Shaping a nanobody against a DUF4325 domain

The starting design is a 120-residue nanobody that rests all three of its CDR loops against a mostly helical patch of a DUF4325 domain-containing protein from Neisseriales. All structures and outcomes here come from computation, and none has been checked by experiment.

Target: MVTISVASKVKEAYTYENGRTVFNAINNEFEKGNDVELSFDGFTVIPSSFANGCFVVLLEKYGFDRIKQNLKIIHSTKQINQMIKSRLEFENVRINQM

Starting nanobody: QVQLVETGGGLVQAGGSLRLSCAASGNIDSIGYMGWFRQAPGKQRELVAAIIASGVTKYADSVKGRFTISRDNTKGSVYLQMNSLKPEDTAVYYCAAKDFGPDINDYSYWGRGTQVTVSS

Here is the predicted structure of the unmutated complex.
Amino acid sequence: MVTISVASKVKEAYTYENGRTVFNAINNEFEKGNDVELSFDGFTVIPSSFANGCFVVLLEKYGFDRIKQNLKIIHSTKQINQMIKSRLEFENVRINQM
Amino acid sequence: QVQLVETGGGLVQAGGSLRLSCAASGNIDSIGYMGWFRQAPGKQRELVAAIIASGVTKYADSVKGRFTISRDNTKGSVYLQMNSLKPEDTAVYYCAAKDFGPDINDYSYWGRGTQVTVSS
């Protein structure tokens, strides 16, 4: 289990590109066979653009079950958790109904 | 950038089988979706089958049960096994790919196409 701090990878958690930077860090650990704890310490909200670049790209690459099993969100807020959940659930339905 | 090259097209009798292959080169780690489209003379290009990196597939209703798409993420290859071919499957078949990301609207990378002709 490897802990990744969002704040250690980006100054802001706003843009799609910020999301992709965090995605790359998670993906590097997944390719090594490590589970990841992702810490949102220092952040209270994220917009959908960040969630798209990070979590929806993970969904497209690994699928929903791998994310649920191998990624844990820690030091988060209700708003961050809801954004991640809603983006993943919406996109998971869209992908399966392509 | 990504380049796509199709192989495996040709002439086949109705009821026959054909396997199309598509090799991707370049920055293949960015590719989230791969698929096959086809266009018959006088018709719009249509999706035949698509597969995303996670393995989820989609098929056009006209090919379900006869065609199978598969993908080798390591090689950046996608394949279309076409069984029980019909004259109406005659078309140019295009390999296409799209980067990861829900905001990427359309397939951005296209092969030159390969002709499939199904005779009576």

Numbering runs sequentially along each chain, without an antibody scheme. The nanobody's CDR1 supplies Tyr33, which hydrogen-bonds to the target's Glu60 and Arg94. In CDR2, Ile52, Val56 and Lys58 cover the target's Ile95 and Met98, while Ser54 meets its Glu60 backbone. In CDR3, Phe100, Gly101 and Pro102 lie along the target's helical stretch from Asn52 to Lys61. Each round swaps nanobody residues in the parent, the best design so far.

The first round is Y33H. Besides its hydrogen bonds, Tyr33 leans against the target's Glu60 and Met98. The modelled interaction gets weaker. The variant has no reliable placement, but the shorter histidine probably cannot reach as far as the tyrosine hydroxyl.

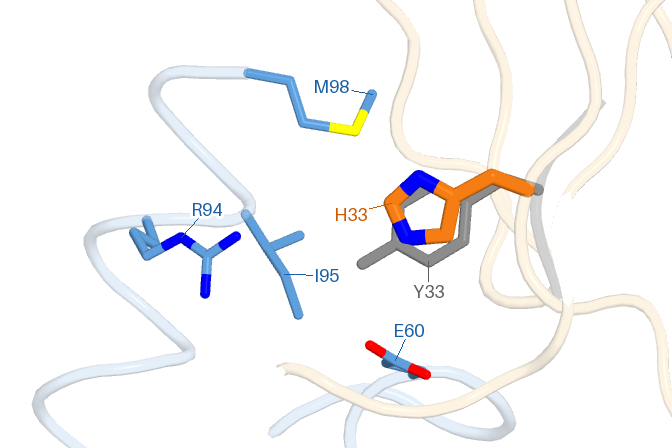
Y33H beside the target's Glu60, Arg94, Ile95 and Met98, with the old side chain gray, the new one orange and target residues blue. The close-ups each come from a single predicted structure, whose polar contacts are dashed; only those that persist from model to model count as bonds in the text.

Round two is I52T+F100V. Ile52 touches the target's Ile95 and Met98, and Phe100 lies across its Val57, Glu60 and Lys61. The calculation strongly disfavors the pair. The pose becomes uncertain; both swaps remove nonpolar surface, and this round cannot divide the blame.

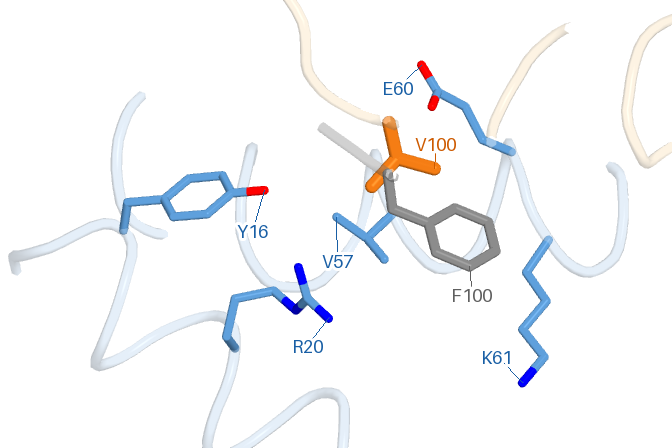
F100V with the target's Tyr16, Arg20, Val57, Glu60 and Lys61.

Next, D103S replaces a CDR3 aspartate that has no consistent contact with the target. The modelled interaction is essentially unchanged, and the parent stays. Serine finds no lasting partner either, so the charge seems to matter little here.

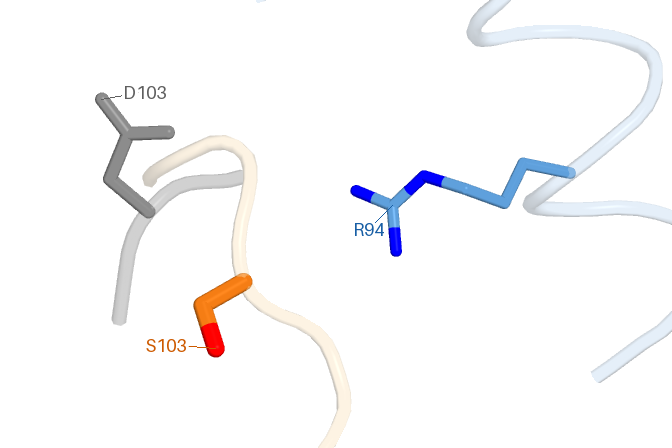
D103S near the target's Arg94, with the old nanobody laid onto the new pose.

Round four makes F100V alone, removing the ring that covers the target's Val57, Glu60 and Lys61. The modelled interaction gets much weaker. With no dependable pose, the reason is an inference: valine is probably too small to span that surface. This swap is damaging even without I52T.

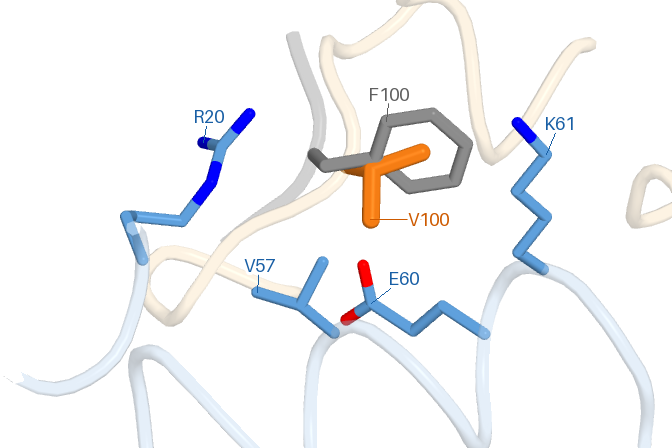
F100V with the target's Arg20, Val57, Glu60 and Lys61.

F100L replaces the same ring, over the same three target residues, with leucine. It too is disfavored, though less severely than valine. The placement is again uncertain. Leucine's extra nonpolar bulk may recover part of the coverage without matching a flat ring.

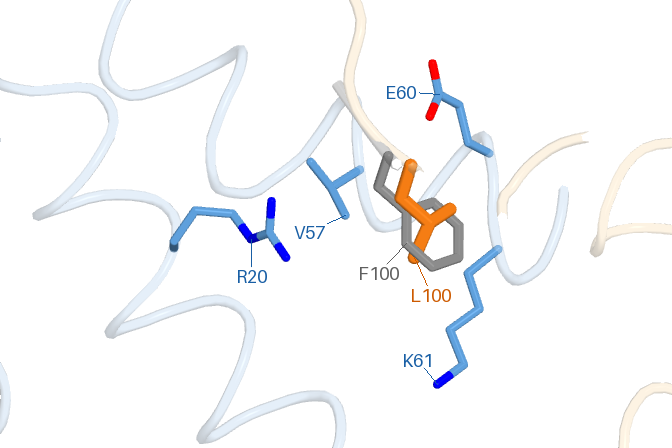
F100L with the target's Arg20, Val57, Glu60 and Lys61.

Round six is G101K+P102H. The Gly101 backbone hydrogen-bonds to the target's Glu60, and Pro102 rests on the target's Asn52 and Val56. The result is a far weaker modelled interaction, with no settled pose. Glycine allows unusual backbone angles and proline restricts them, so either swap could distort the loop or crowd the helix.

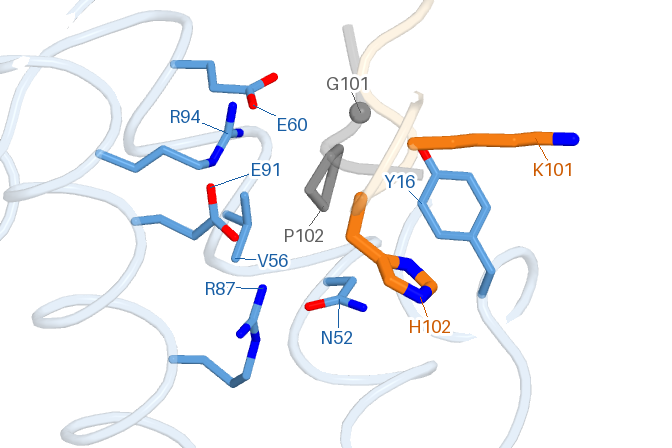
G101K+P102H among the target's Asn52, Val56, Glu60, Arg87, Glu91 and Arg94.

Round seven brings S54N+N105P. Ser54 shares a backbone-to-backbone hydrogen bond with the target's Glu60 and touches its Tyr62, while Asn105 in CDR3 makes no regular contact. The modelled interaction gets stronger, and both swaps enter the parent. Asn54 keeps the old contacts, adds hydrogen bonds to the target backbone at Leu59 and Glu60, and nestles against Glu60 and Gly63. The nanobody's Ile52 now reaches Glu60 too. An amide suits the exposed backbone at a helix end, which may explain the gain, but Pro105, though not in contact, could help by stiffening CDR3.

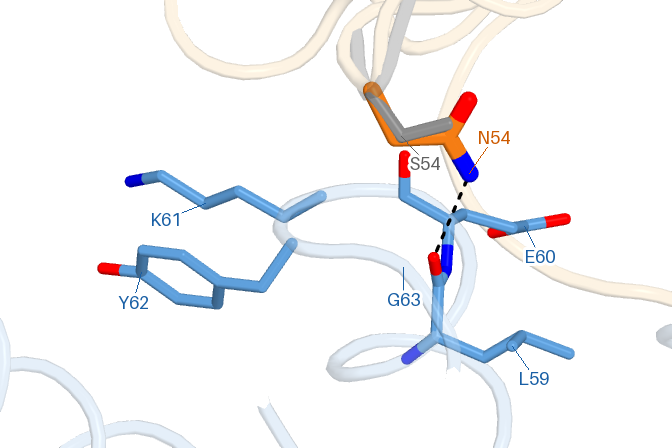
S54N with the target's Leu59, Glu60, Lys61, Tyr62 and Gly63.

F100H follows, replacing the phenyl ring over the target's Val57, Glu60 and Lys61. The calculation disfavors it heavily and cannot place it with confidence. Histidine is aromatic but smaller and more polar, which suggests that this site needs nonpolar bulk as well as flatness.

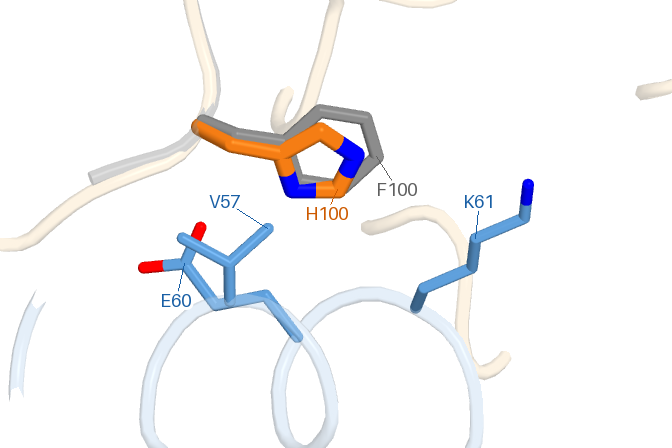
F100H with the target's Val57, Glu60 and Lys61.

Round nine is A53I+P102S. Ala53 only grazes the target's Glu60 and Lys61, while Pro102 sits on the target's Asn52 and Val56. The modelled interaction weakens sharply, leaving the pose in doubt. Isoleucine may not fit, serine may loosen the loop, or both.

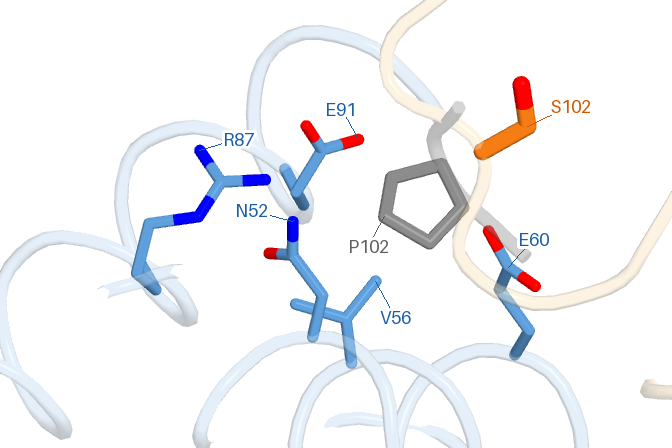
P102S with the target's Asn52, Val56, Glu60, Arg87 and Glu91.

In round ten, I52V trims one carbon from a side chain touching the target's Glu60, Ile95 and Met98. The swap is favored and joins the parent. Val52 keeps Glu60 and Met98 but lets go of Ile95. A lost contact does not explain a gain, though a smaller nonpolar residue may let the surrounding loop settle more comfortably.

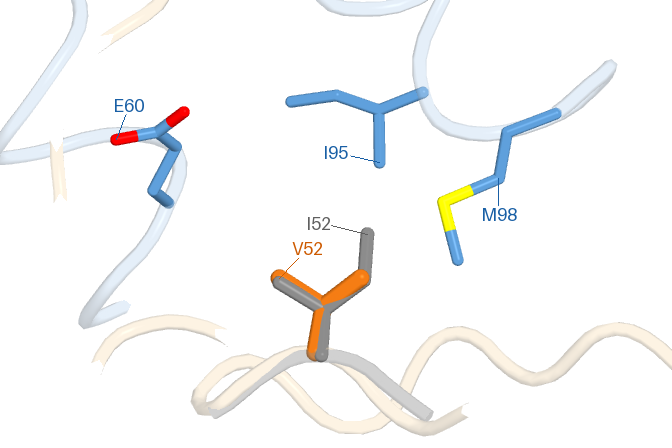
I52V with the target's Glu60, Ile95 and Met98.

Then comes Y33I. In the current parent, Tyr33 hydrogen-bonds to the target's Glu60 and lies against Glu60 and Met98. The modelled interaction becomes much weaker. Ile33 holds no persistent contact, presumably because it has neither the reach nor a hydrogen-bond donor on its side chain.

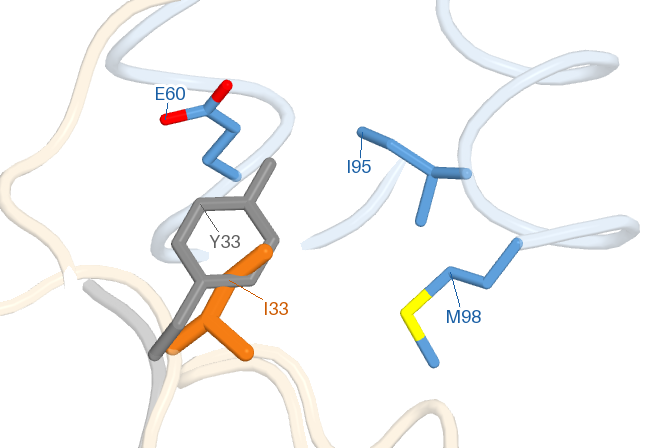
Y33I with the target's Glu60, Ile95 and Met98.

Round twelve is Y33F+V52Y. Both old residues touch the target's Glu60 and Met98, and Tyr33 adds its hydrogen bond to Glu60. The pair is strongly disfavored, and no trustworthy pose emerges. Losing the hydroxyl at 33 and forcing a large ring into 52 are both plausible causes, and neither is tested alone.

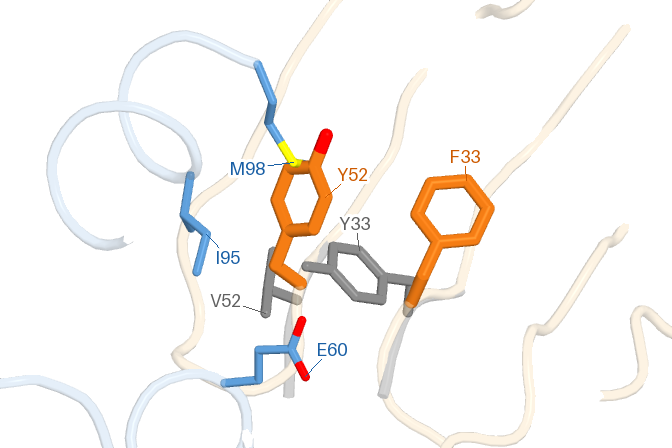
Y33F+V52Y laid onto the earlier design's pose, with the target's Glu60, Ile95 and Met98.

D103N changes an aspartate that, in this parent, just brushes the target's Asn52. The modelled interaction strengthens, so the swap is carried forward. Asn103 makes the same faint contact, which leaves the gain unexplained. Removing the charge may not be the whole story, since serine made no difference in an earlier parent.

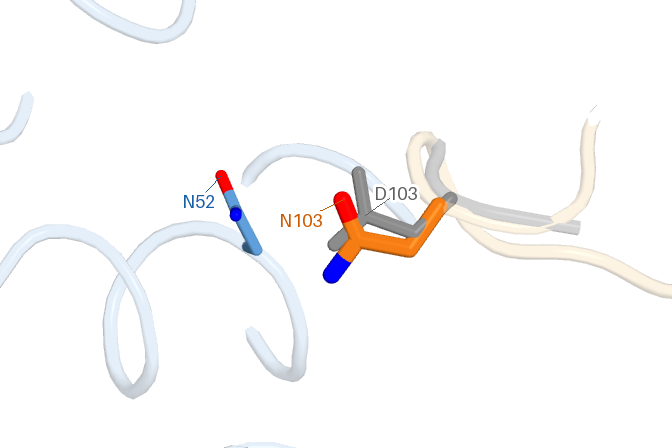
D103N beside the target's Asn52.

Round fourteen is A53K+V56E. Ala53 skims the target's Glu60 and Lys61, and the nanobody's Val56 now rests on the target's Ile95 and Asn96. The calculation disfavors this by a wide margin and gives no firm placement. Lysine may be too bulky for its spot, and glutamate would put a charge against nonpolar Ile95; either could be responsible.

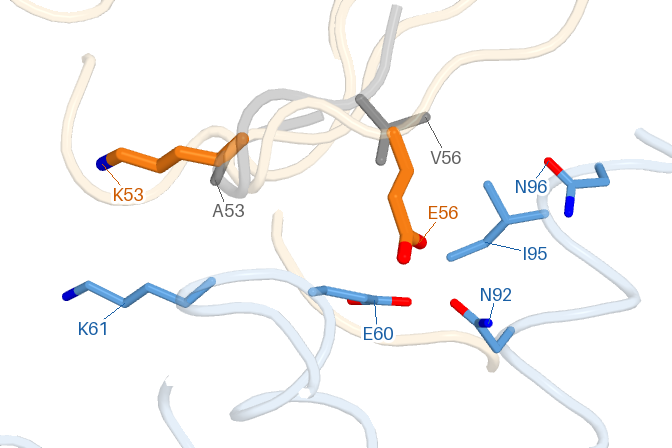
A53K+V56E with the target's Glu60, Lys61, Asn92, Ile95 and Asn96.

N54E replaces the asparagine that hydrogen-bonds to the target backbone at Leu59 and Glu60 and fits against Tyr62 and Gly63. The modelled interaction gets far weaker. The pose is unreliable, but a likely reason is that glutamate cannot donate a side-chain hydrogen bond and brings negative charge toward backbone carbonyl oxygens.

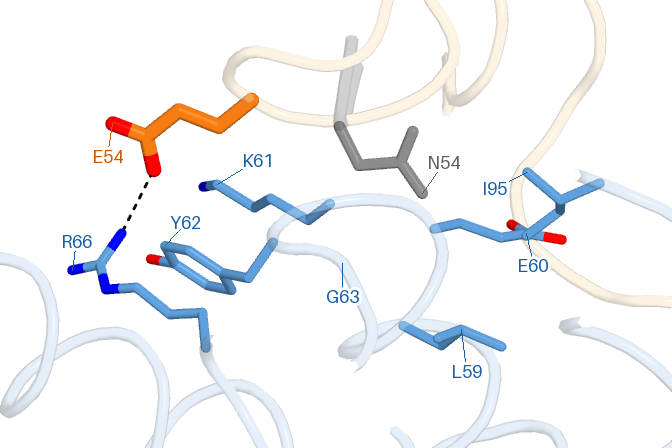
N54E with the target's Leu59, Glu60, Lys61, Tyr62, Gly63 and Arg66.

Round sixteen, N54S+P105N, restores two starting residues. Asn54 has its network from the target's Leu59 to Gly63, while Pro105 stays clear of the target. The reversal is strongly disfavored. Ser54 keeps only the backbone bond with Glu60 and the touch on Tyr62, and Asn105 gains no stable contact. That points toward Asn54 as the useful partner, though the two positions again change together.

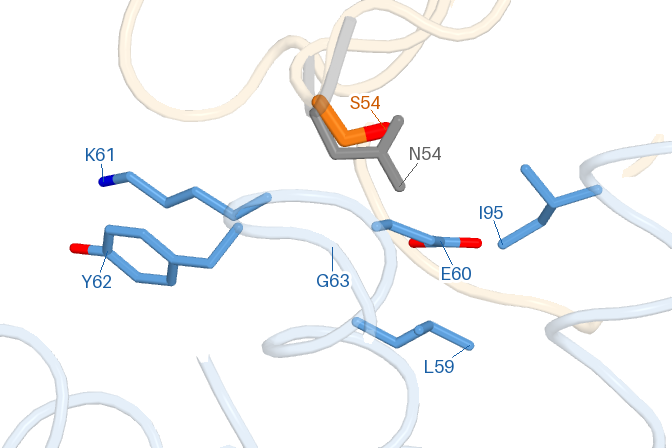
N54S with the target's Leu59, Glu60, Lys61, Tyr62, Gly63 and Ile95.

The best design is the parent from round thirteen, carrying I52V+S54N+D103N+N105P. Its modelled interaction is much stronger than the starting design's, and its interface is predicted with confidence.

Final nanobody: QVQLVETGGGLVQAGGSLRLSCAASGNIDSIGYMGWFRQAPGKQRELVAAIVANGVTKYADSVKGRFTISRDNTKGSVYLQMNSLKPEDTAVYYCAAKDFGPNIPDYSYWGRGTQVTVSS

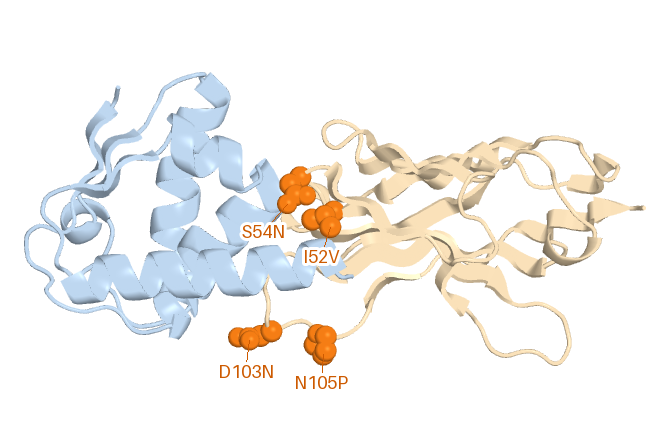
The final complex, with the target pale blue, the nanobody pale orange and the side chains that differ from the start as orange spheres.

The predictions favor a binder built around the target's Glu60, with hydrogen bonds to it from Tyr33 and the backbones of residues 54 and 101. They favor a large nonpolar ring, Phe100, over the target's Val57 and Lys61, and a neutral donor, Asn54, at the helix end near Leu59, accompanied here by Pro105. Compact valines at nanobody positions 52 and 56 suit the target's Met98 and Ile95, with Lys58 bonding to the Met98 backbone. Asparagine is preferred at 103, for unclear reasons.

The calculations argue against shortening Tyr33, making position 100 smaller or more polar, and placing an acid at 54. On the less direct evidence of paired swaps, they also favor keeping Ala53 small, leaving Gly101 and Pro102 intact, and avoiding a ring at 52 or a charge at 56.